# Mutations in a minibinder against a bacterial cupin domain-containing protein

The target was a bacterial cupin domain-containing protein: MESQPLPSQQRFVVCHLKEADFKTGGLRGYSAYRDLGVADATGGMAEAHVIRMIAPFRPELSVRHHHILQFQMVYCLKGWFETEFEGVGRHRLVAGSSWVQPPGIRHTVVGWSDDCELLEIHMPTQIETVSDE

The starting minibinder was: MTAAERREKFIKRLTVLIELKYDVDKAAGNKDLTKDAFVEAYKNDPRIPTLKGATKEEELAIVKDTIEDTLKKKKQ

Co-folded model of the target and the binder:
Amino acid sequence: MESQPLPSQQRFVVCHLKEADFKTGGLRGYSAYRDLGVADATGGMAEAHVIRMIAPFRPELSVRHHHILQFQMVYCLKGWFETEFEGVGRHRLVAGSSWVQPPGIRHTVVGWSDDCELLEIHMPTQIETVSDE
Amino acid sequence: MTAAERREKFIKRLTVLIELKYDVDKAAGNKDLTKDAFVEAYKNDPRIPTLKGATKEEELAIVKDTIEDTLKKKKQ
Repeated sequence: MESQPLPSQQRFVVCHLKEADFKTGGLRGYSAYRDLGVADATGGMAEAHVIRMIAPFRPELSVRHHHILQFQMVYCLKGWFETEFEGVGRHRLVAGSSWVQPPGIRHTVVGWSDDCELLEIHMPTQIETVSDE
Repeated sequence: MTAAERREKFIKRLTVLIELKYDVDKAAGNKDLTKDAFVEAYKNDPRIPTLKGATKEEELAIVKDTIEDTLKKKKQ
């Protein structure tokens, strides 16, 4: 009898919106992250969080870069978010829109609305961001 | 872009980030606004693009100096 490999043990989690869960813990003070419990529940296989923009976009904050990861998706929950992707052009997410960013694609954020909120999912939990400038 | 130009742009962008974090944290109610706290925030932020051509030790040294200089100016 042949069995299929299964992913690591994972836990059931539910996460309800609480405003106090938005944290500004990193050096990038223009956004706040709300952890959805996915990284812990999956043992680091995946990450998912809501990103809220809390400062206006300034071009000085943006740099052309890419990520070291295996999967990345962004879904716009509120407002809009705009990025230029090398080879595929400039795209704006509005509420209800999403994109998948292939691993290693070079991109530059070019704007966001004051009320922008995004769901971001990436695999694995730990990533590295590399400047392409 | 030369290595020197790349370093200068990295420092300039990092300065803007530090100033913004300082203002946001202060407005949120007197979070720990020390060099050590900002260095930890840098270390725990995987989204800050690395300085191309620098070792991790070289980059960290630049970041520590930039944090120290910027915080000194903000607290004057």

Nothing here rests on a binding measurement; every structure and every outcome is a prediction.

## Valine 24 to aspartate

The first candidate changed valine 24 to aspartate in the binder's first helix, where the valine grazed target Gly29 and Ile54. The mutation was computed to be unfavorable, and the starting design remained the running best. The aspartate lost touch with Ile54, and binder Lys21 and Pro46 each lost a hydrogen bond to the target backbone. A carboxylate probably paid a desolvation cost beside this nonpolar patch.

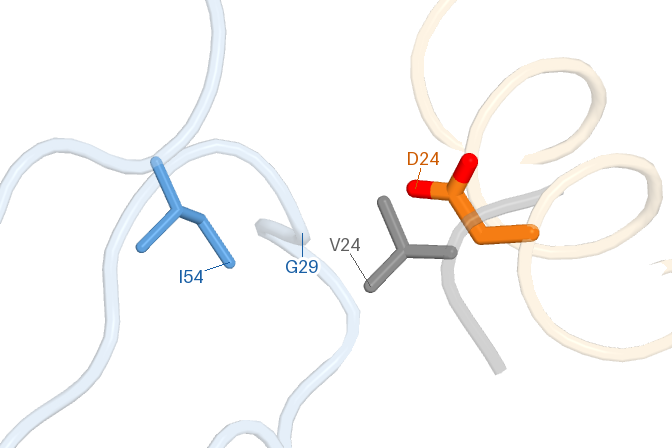
Valine 24 to aspartate, with the old side chain in gray, the new one in orange, and target Gly29 and Ile54 in blue. The close-ups each come from a single predicted structure, whose polar contacts are dashed; the text counts only contacts that most of the models share.

## Aspartate 45 to asparagine and arginine 47 to glutamine

Two mutations came together in the binder's loop: aspartate 45 to asparagine and arginine 47 to glutamine. Asp45 had formed a salt bridge with target Arg28 and hydrogen bonds to the backbone of Leu27 and Arg28. Arg47 had lain against target Arg28 and Ile127, pairing with Glu120 and hydrogen bonding to His122.

The pair was computed to be strongly unfavorable and was dropped. Both amides still touched Arg28, but both salt bridges were gone. That loss plausibly mattered, though this candidate could not apportion the cost.

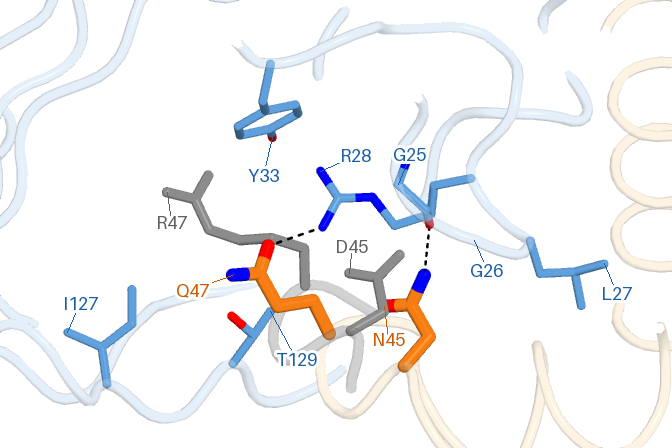
Aspartate 45 to asparagine and arginine 47 to glutamine, near target Gly25, Leu27, Arg28 and Ile127.

## Arginine 6 to asparagine

Changing arginine 6 to asparagine replaced a first-helix side chain that hydrogen bonded to the backbone of target Glu133. The effect was computed to be neutral, so the running best stood. Asn6 only brushed Glu133, suggesting that the original bond, at the very end of the target chain, was worth little.

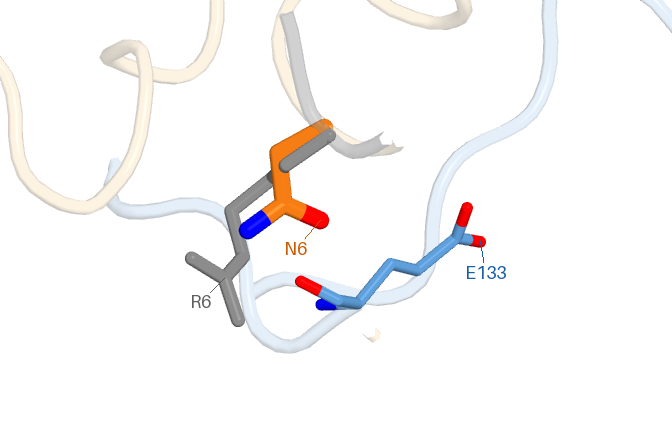
Arginine 6 to asparagine, beside target Glu133.

## Arginine 6 to valine

The same partner of target Glu133 was changed again, arginine 6 to valine. This too was computed to be neutral, and the arginine stayed. Valine made no lasting contact with the target, which supported the reading that position 6 contributed little.

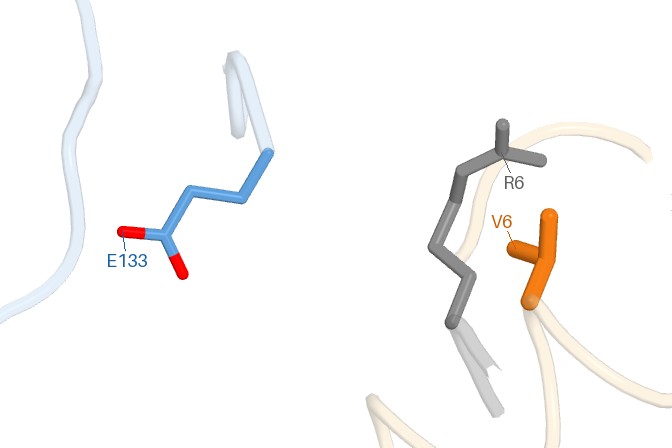
Arginine 6 to valine, beside target Glu133.

## Isoleucine 48 to leucine

In the binder's loop, isoleucine 48 to leucine altered a residue resting on target Leu27 and Arg28. The swap was computed to make no real difference and was not kept. Leucine touched the same two residues, although binder Lys21 and Pro46 lost hydrogen bonds to the target. Either branching pattern apparently supplied enough hydrocarbon here.

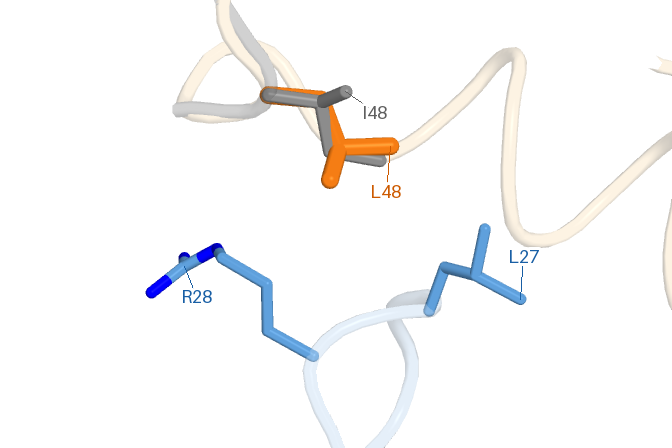
Isoleucine 48 to leucine, with target Leu27 and Arg28.

## Aspartate 45 to asparagine

This candidate carried aspartate 45 to asparagine alone, neutralizing the loop residue that held both the side chain of target Arg28 and the backbone at Leu27 and Arg28. It was computed to be unfavorable, leaving the start as the running best. Asn45 still leaned on Arg28, but traded the salt bridge and both backbone bonds for a bond to the backbone of target Gly25. Since the two side chains are nearly the same size, the likely requirement was the carboxylate, with its charge and two accepting oxygens.

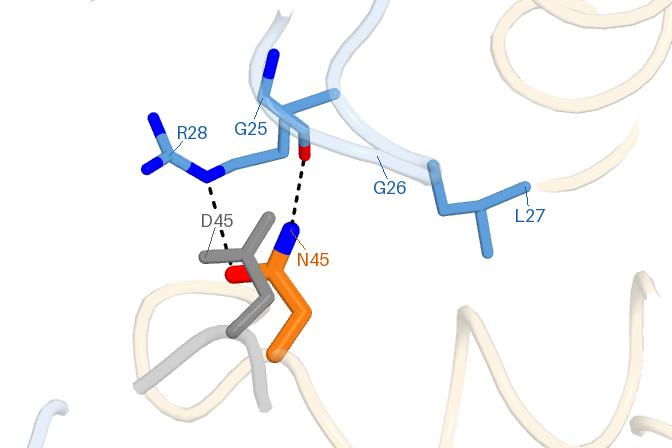
Aspartate 45 to asparagine, along target Gly25, Gly26, Leu27 and Arg28.

## Arginine 13 to asparagine and arginine 47 to glutamate

Arginine 13 to asparagine, in the first helix, was combined with arginine 47 to glutamate, in the loop. Arg13 had touched target Val63, while Arg47 had reached target Glu120 and His122. Together they were computed to be neutral, and neither was retained.

Asn13 kept the Val63 contact and added a hydrogen bond to the backbone of target Glu60, whereas Glu47 sat near the like charge of Glu120. The new bond may have offset some cost, but the contacts did not explain why charge reversal was tolerated.

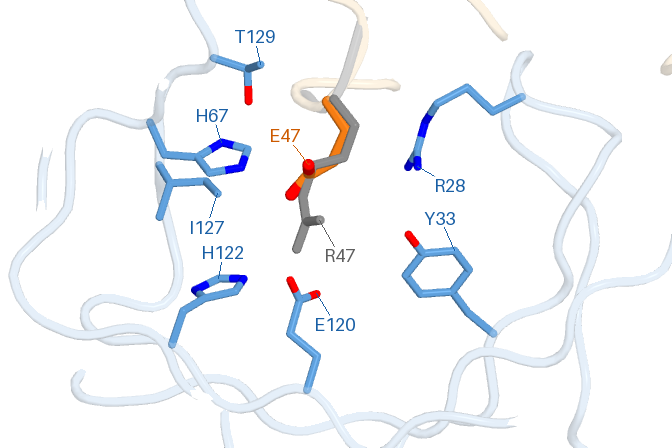
Arginine 47 to glutamate, among target Arg28, Glu120, His122 and Ile127.

## Lysine 12 to leucine and isoleucine 18 to threonine

The first helix next received lysine 12 to leucine and isoleucine 18 to threonine. Lys12 had made no consistent target contact, and Ile18 had rested against target Leu27. Computed to be favorable, this candidate became the running best, and both mutations were carried forward.

Leu12 lay against target Glu60. Thr18 only skimmed Leu27, but binder Leu17 and Phe38 now reached that leucine, and binder Ala41 made a backbone hydrogen bond with it. The gain could have come from the added contact at position 12 or from a better seating of Leu27; neither mutation was tested alone.

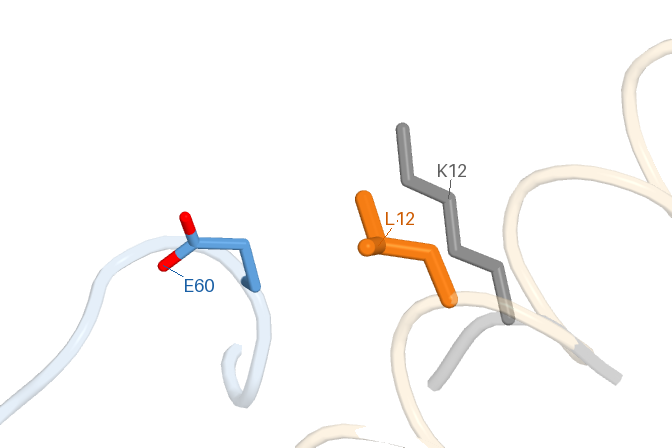
Lysine 12 to leucine, beside target Glu60.

## Leucine 14 to tryptophan and aspartate 45 to glutamate

Leucine 14 to tryptophan enlarged a first-helix residue that scarcely reached target Leu27, while aspartate 45 to glutamate lengthened the loop's partner for target Arg28 and the adjoining backbone. The combination was computed to be unfavorable and was set aside.

Trp14 pressed on Leu27, but binder Leu17 and Phe38 lost their contacts with it. Glu45 preserved the salt bridge without the backbone hydrogen bonds. The indole may have crowded its neighbors, or the extra methylene may have misplaced the carboxylate.

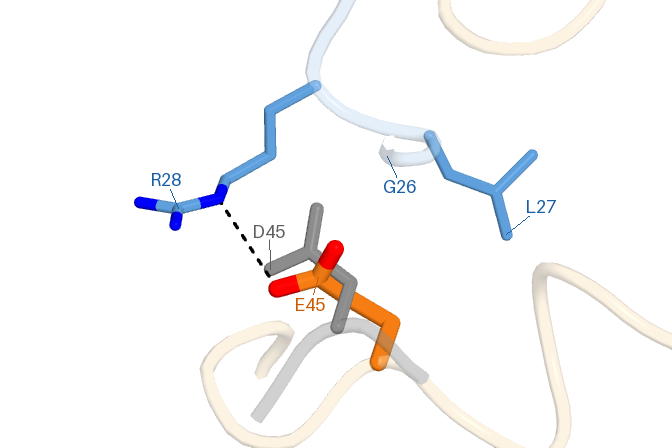
Aspartate 45 to glutamate, with target Gly26, Leu27 and Arg28.

## Arginine 47 to glutamine

On its own, arginine 47 to glutamine replaced the loop side chain that ran along target Arg28 and Ile127 to Glu120 and His122. The result was computed to be unfavorable, so arginine was retained. Gln47 hydrogen bonded to Glu120 but gave up the salt bridge, the His122 bond and the packing. Given the earlier glutamate candidate, lost charge alone seemed an incomplete explanation.

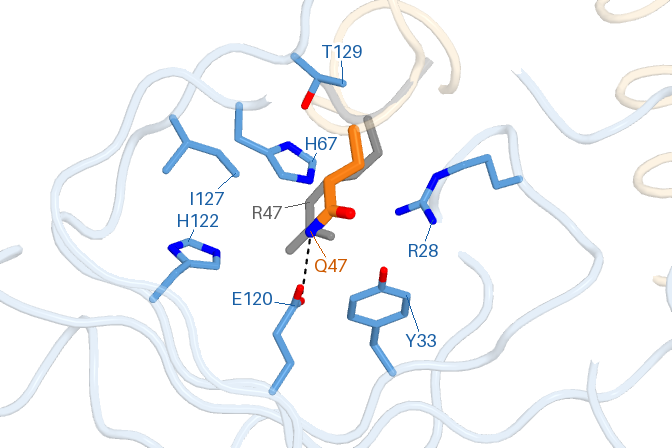
Arginine 47 to glutamine, among target Arg28, Glu120, His122 and Ile127.

## Leucine 17 to tyrosine

Leucine 17 to tyrosine changed a first-helix residue surrounded by target Leu27, Arg28, Tyr30 and Leu61. The mutation was computed to be favorable and joined the running best. Tyr17 had the same partners, and binder Ile67, in the third helix, now touched Leu27 as well. With no new hydrogen bond to the target, the likeliest explanation was that the broad ring filled this largely hydrophobic site more completely.

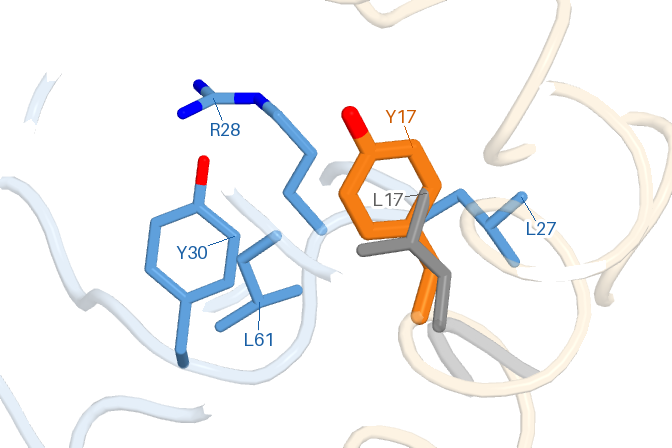
Leucine 17 to tyrosine, with target Leu27, Arg28, Tyr30 and Leu61.

## Leucine 20 to isoleucine

One helical turn along, leucine 20 to isoleucine reshaped a side chain lying on target Gly29, Tyr30 and Ala55. This was computed to be favorable, giving a new running best. Ile20 kept Gly29 and Tyr30 but exchanged Ala55 for target Leu61. Branching closer to the backbone may have consolidated the cluster that binder Tyr17 formed with Tyr30 and Leu61.

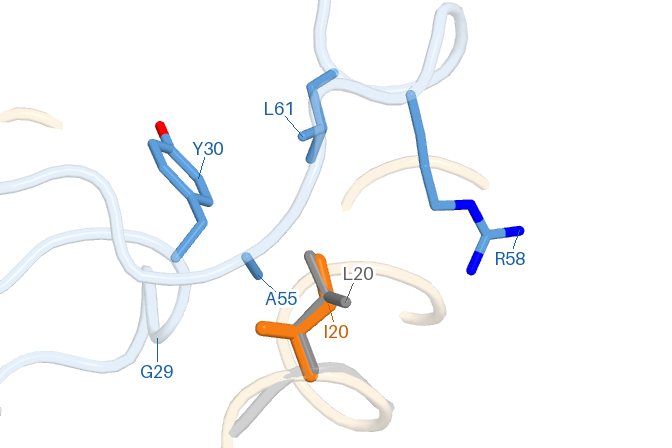
Leucine 20 to isoleucine, with target Gly29, Tyr30, Ala55 and Leu61.

## Arginine 47 to asparagine

Back in the loop, arginine 47 to asparagine shortened the residue spanning target Arg28, Ile127, Glu120 and His122. It was computed to be highly unfavorable and was discarded. Asn47 touched only Arg28, and neighboring binder Pro46 lost its contact with Ile127 and its hydrogen bond to target Thr129. The short amide probably left the site underfilled and loosened the adjacent loop.

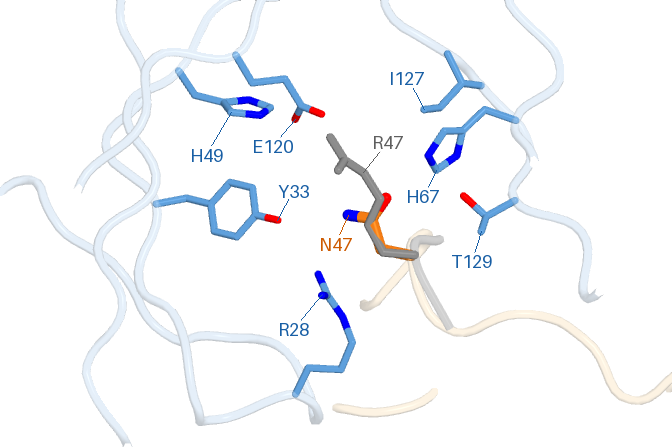
Arginine 47 to asparagine, among target Arg28, Glu120, Ile127 and Thr129.

## Proline 49 to alanine

Proline 49 to alanine removed a ring in the binder's loop that contacted target Val63, His65, Thr129 and Ser131. The change was computed to be neutral, and proline stayed. Alanine retained only Ser131, so the ring's other contacts apparently added little.

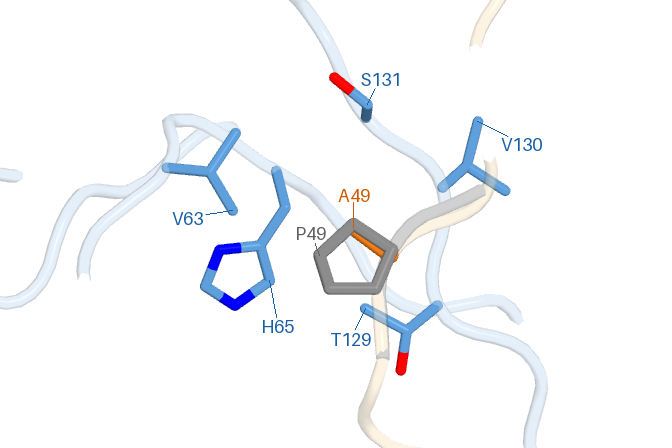
Proline 49 to alanine, with target Val63, His65, Thr129 and Ser131.

## Arginine 47 to tyrosine

With arginine 47 to tyrosine, an aromatic ring replaced the loop's partner for target Glu120 and His122. This candidate was computed to be about level with the running best and did not replace it. Tyr47 lacked the salt bridge but hydrogen bonded to His122 and nestled against target Arg28, Tyr33, His49 and Ile127. Broader packing plausibly compensated for the missing ion pair.

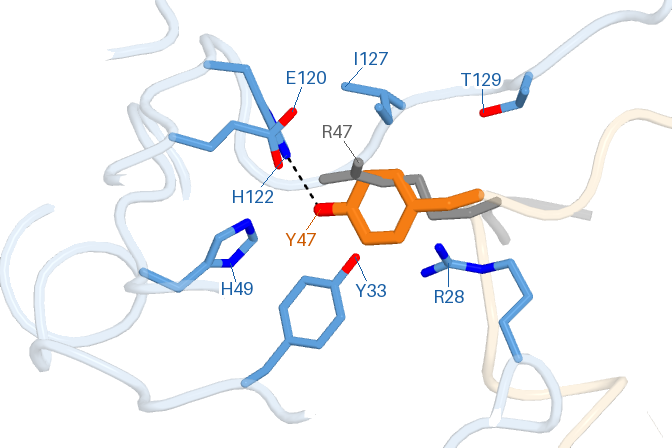
Arginine 47 to tyrosine, among target Arg28, Tyr33, His49, Glu120 and His122.

## Tyrosine 17 to glutamate and aspartate 45 to serine

Tyrosine 17 to glutamate was paired with aspartate 45 to serine. The helix tyrosine had contacted target Leu27, Arg28, Tyr30 and Leu61, and the loop aspartate had gripped Arg28 and the nearby backbone. The outcome was computed to be strongly unfavorable, and both were dropped.

Glu17 kept only Leu61, and Ser45 only a hydrogen bond to the Leu27 backbone. A charge in a hydrophobic site and the loss of Arg28's salt bridge could each have contributed.

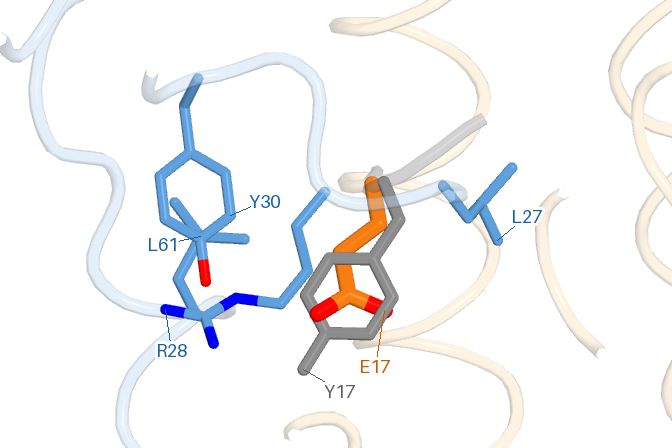
Tyrosine 17 to glutamate, with target Leu27, Arg28, Tyr30 and Leu61.

## Tyrosine 17 to glutamine and aspartate 45 to tryptophan

The same two partners of target Leu27 and Arg28 were changed differently, tyrosine 17 to glutamine and aspartate 45 to tryptophan. This pair was also computed to be very unfavorable, leaving the running best intact.

Gln17 touched only target Tyr30. Trp45 spread over target Gly25, Gly26, Arg28 and Tyr33 with none of the aspartate's polar bonds. The added surface seemingly could not cover the combined losses.

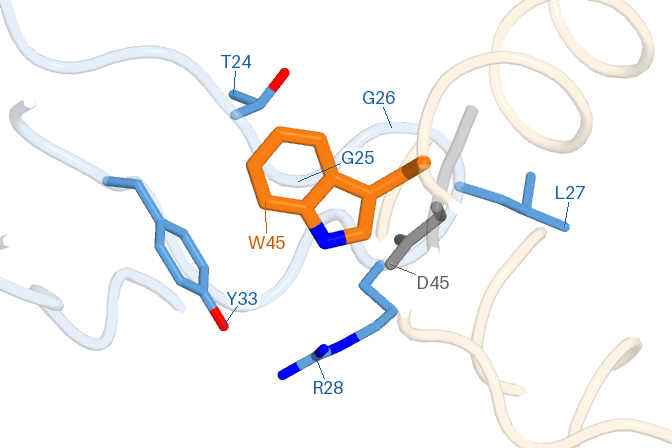
Aspartate 45 to tryptophan, near target Gly25, Gly26, Arg28 and Tyr33.

## Leucine 14 to glutamine and arginine 47 to proline

Leucine 14 to glutamine, at a helix position grazing target Leu27, accompanied arginine 47 to proline, at the loop's link to target Glu120 and His122. The candidate was computed to be unfavorable and was not adopted.

Gln14 remained at the fringe of Leu27, and Pro47 touched only target Arg28. Binder Arg13 gained bonds to target Glu60, Ser62 and Glu133, while binder Ile20 left target Gly29. Proline's short reach was a plausible cause, though the two mutations were not separated.

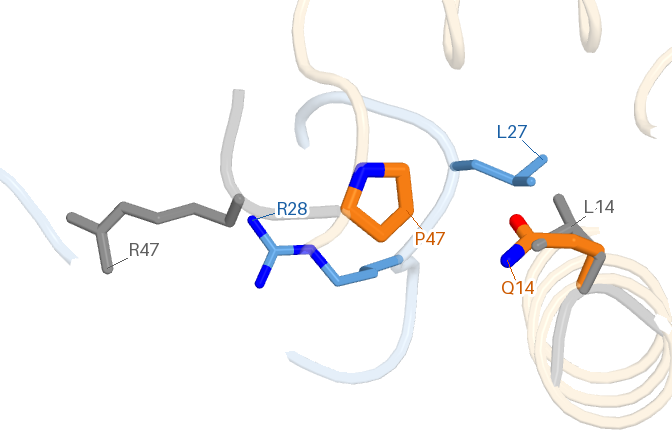
Leucine 14 to glutamine and arginine 47 to proline, near target Leu27 and Arg28, with the old binder superimposed on the new pose.

## The best design and what the target wants

The best design overall combined lysine 12 to leucine, isoleucine 18 to threonine, leucine 17 to tyrosine and leucine 20 to isoleucine. Relative to the start, this set was computed to be strongly favorable.

Its sequence was: MTAAERREKFILRLTVYTEIKYDVDKAAGNKDLTKDAFVEAYKNDPRIPTLKGATKEEELAIVKDTIEDTLKKKKQ

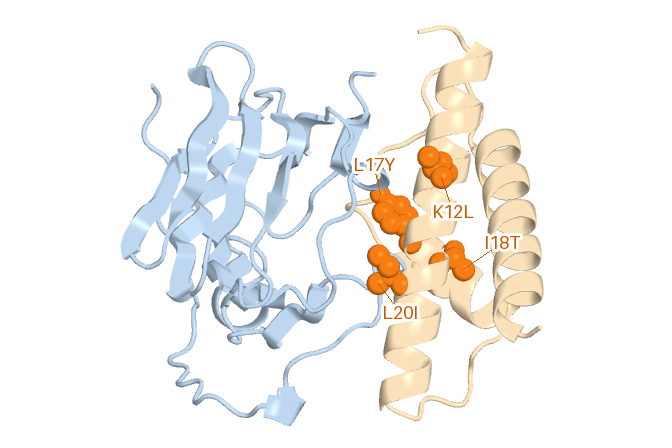
The whole final complex, with the target in pale blue, the binder in pale orange and side chains that differ from the start as orange spheres.

The predictions favored a binder that enclosed the target stretch from Gly26 to Tyr30. On the first helix, that meant an aromatic ring at position 17 and isoleucine at 20, both reaching target Tyr30 and Leu61, with Leu12 and Thr18 supported only as a pair. Binder Phe38, Ala41, Tyr42, Ile48 and Ile67 helped complete a hydrophobic shell around target Leu27.

In the binder's loop, the predictions favored aspartate at 45, which engaged both the charge of target Arg28 and the backbone beside it. Position 47 suited a large side chain, arginine or tyrosine, able to lie along target Ile127 and hydrogen bond to His122. Binder positions 6, 48 and 49 tolerated the replacements tried.

The predictions argued against a carboxylate at binder position 24, an amide at 47 and replacing Asp45. Glutamate or glutamine at 17 and proline at 47 also looked best avoided, though each appeared only alongside a second mutation.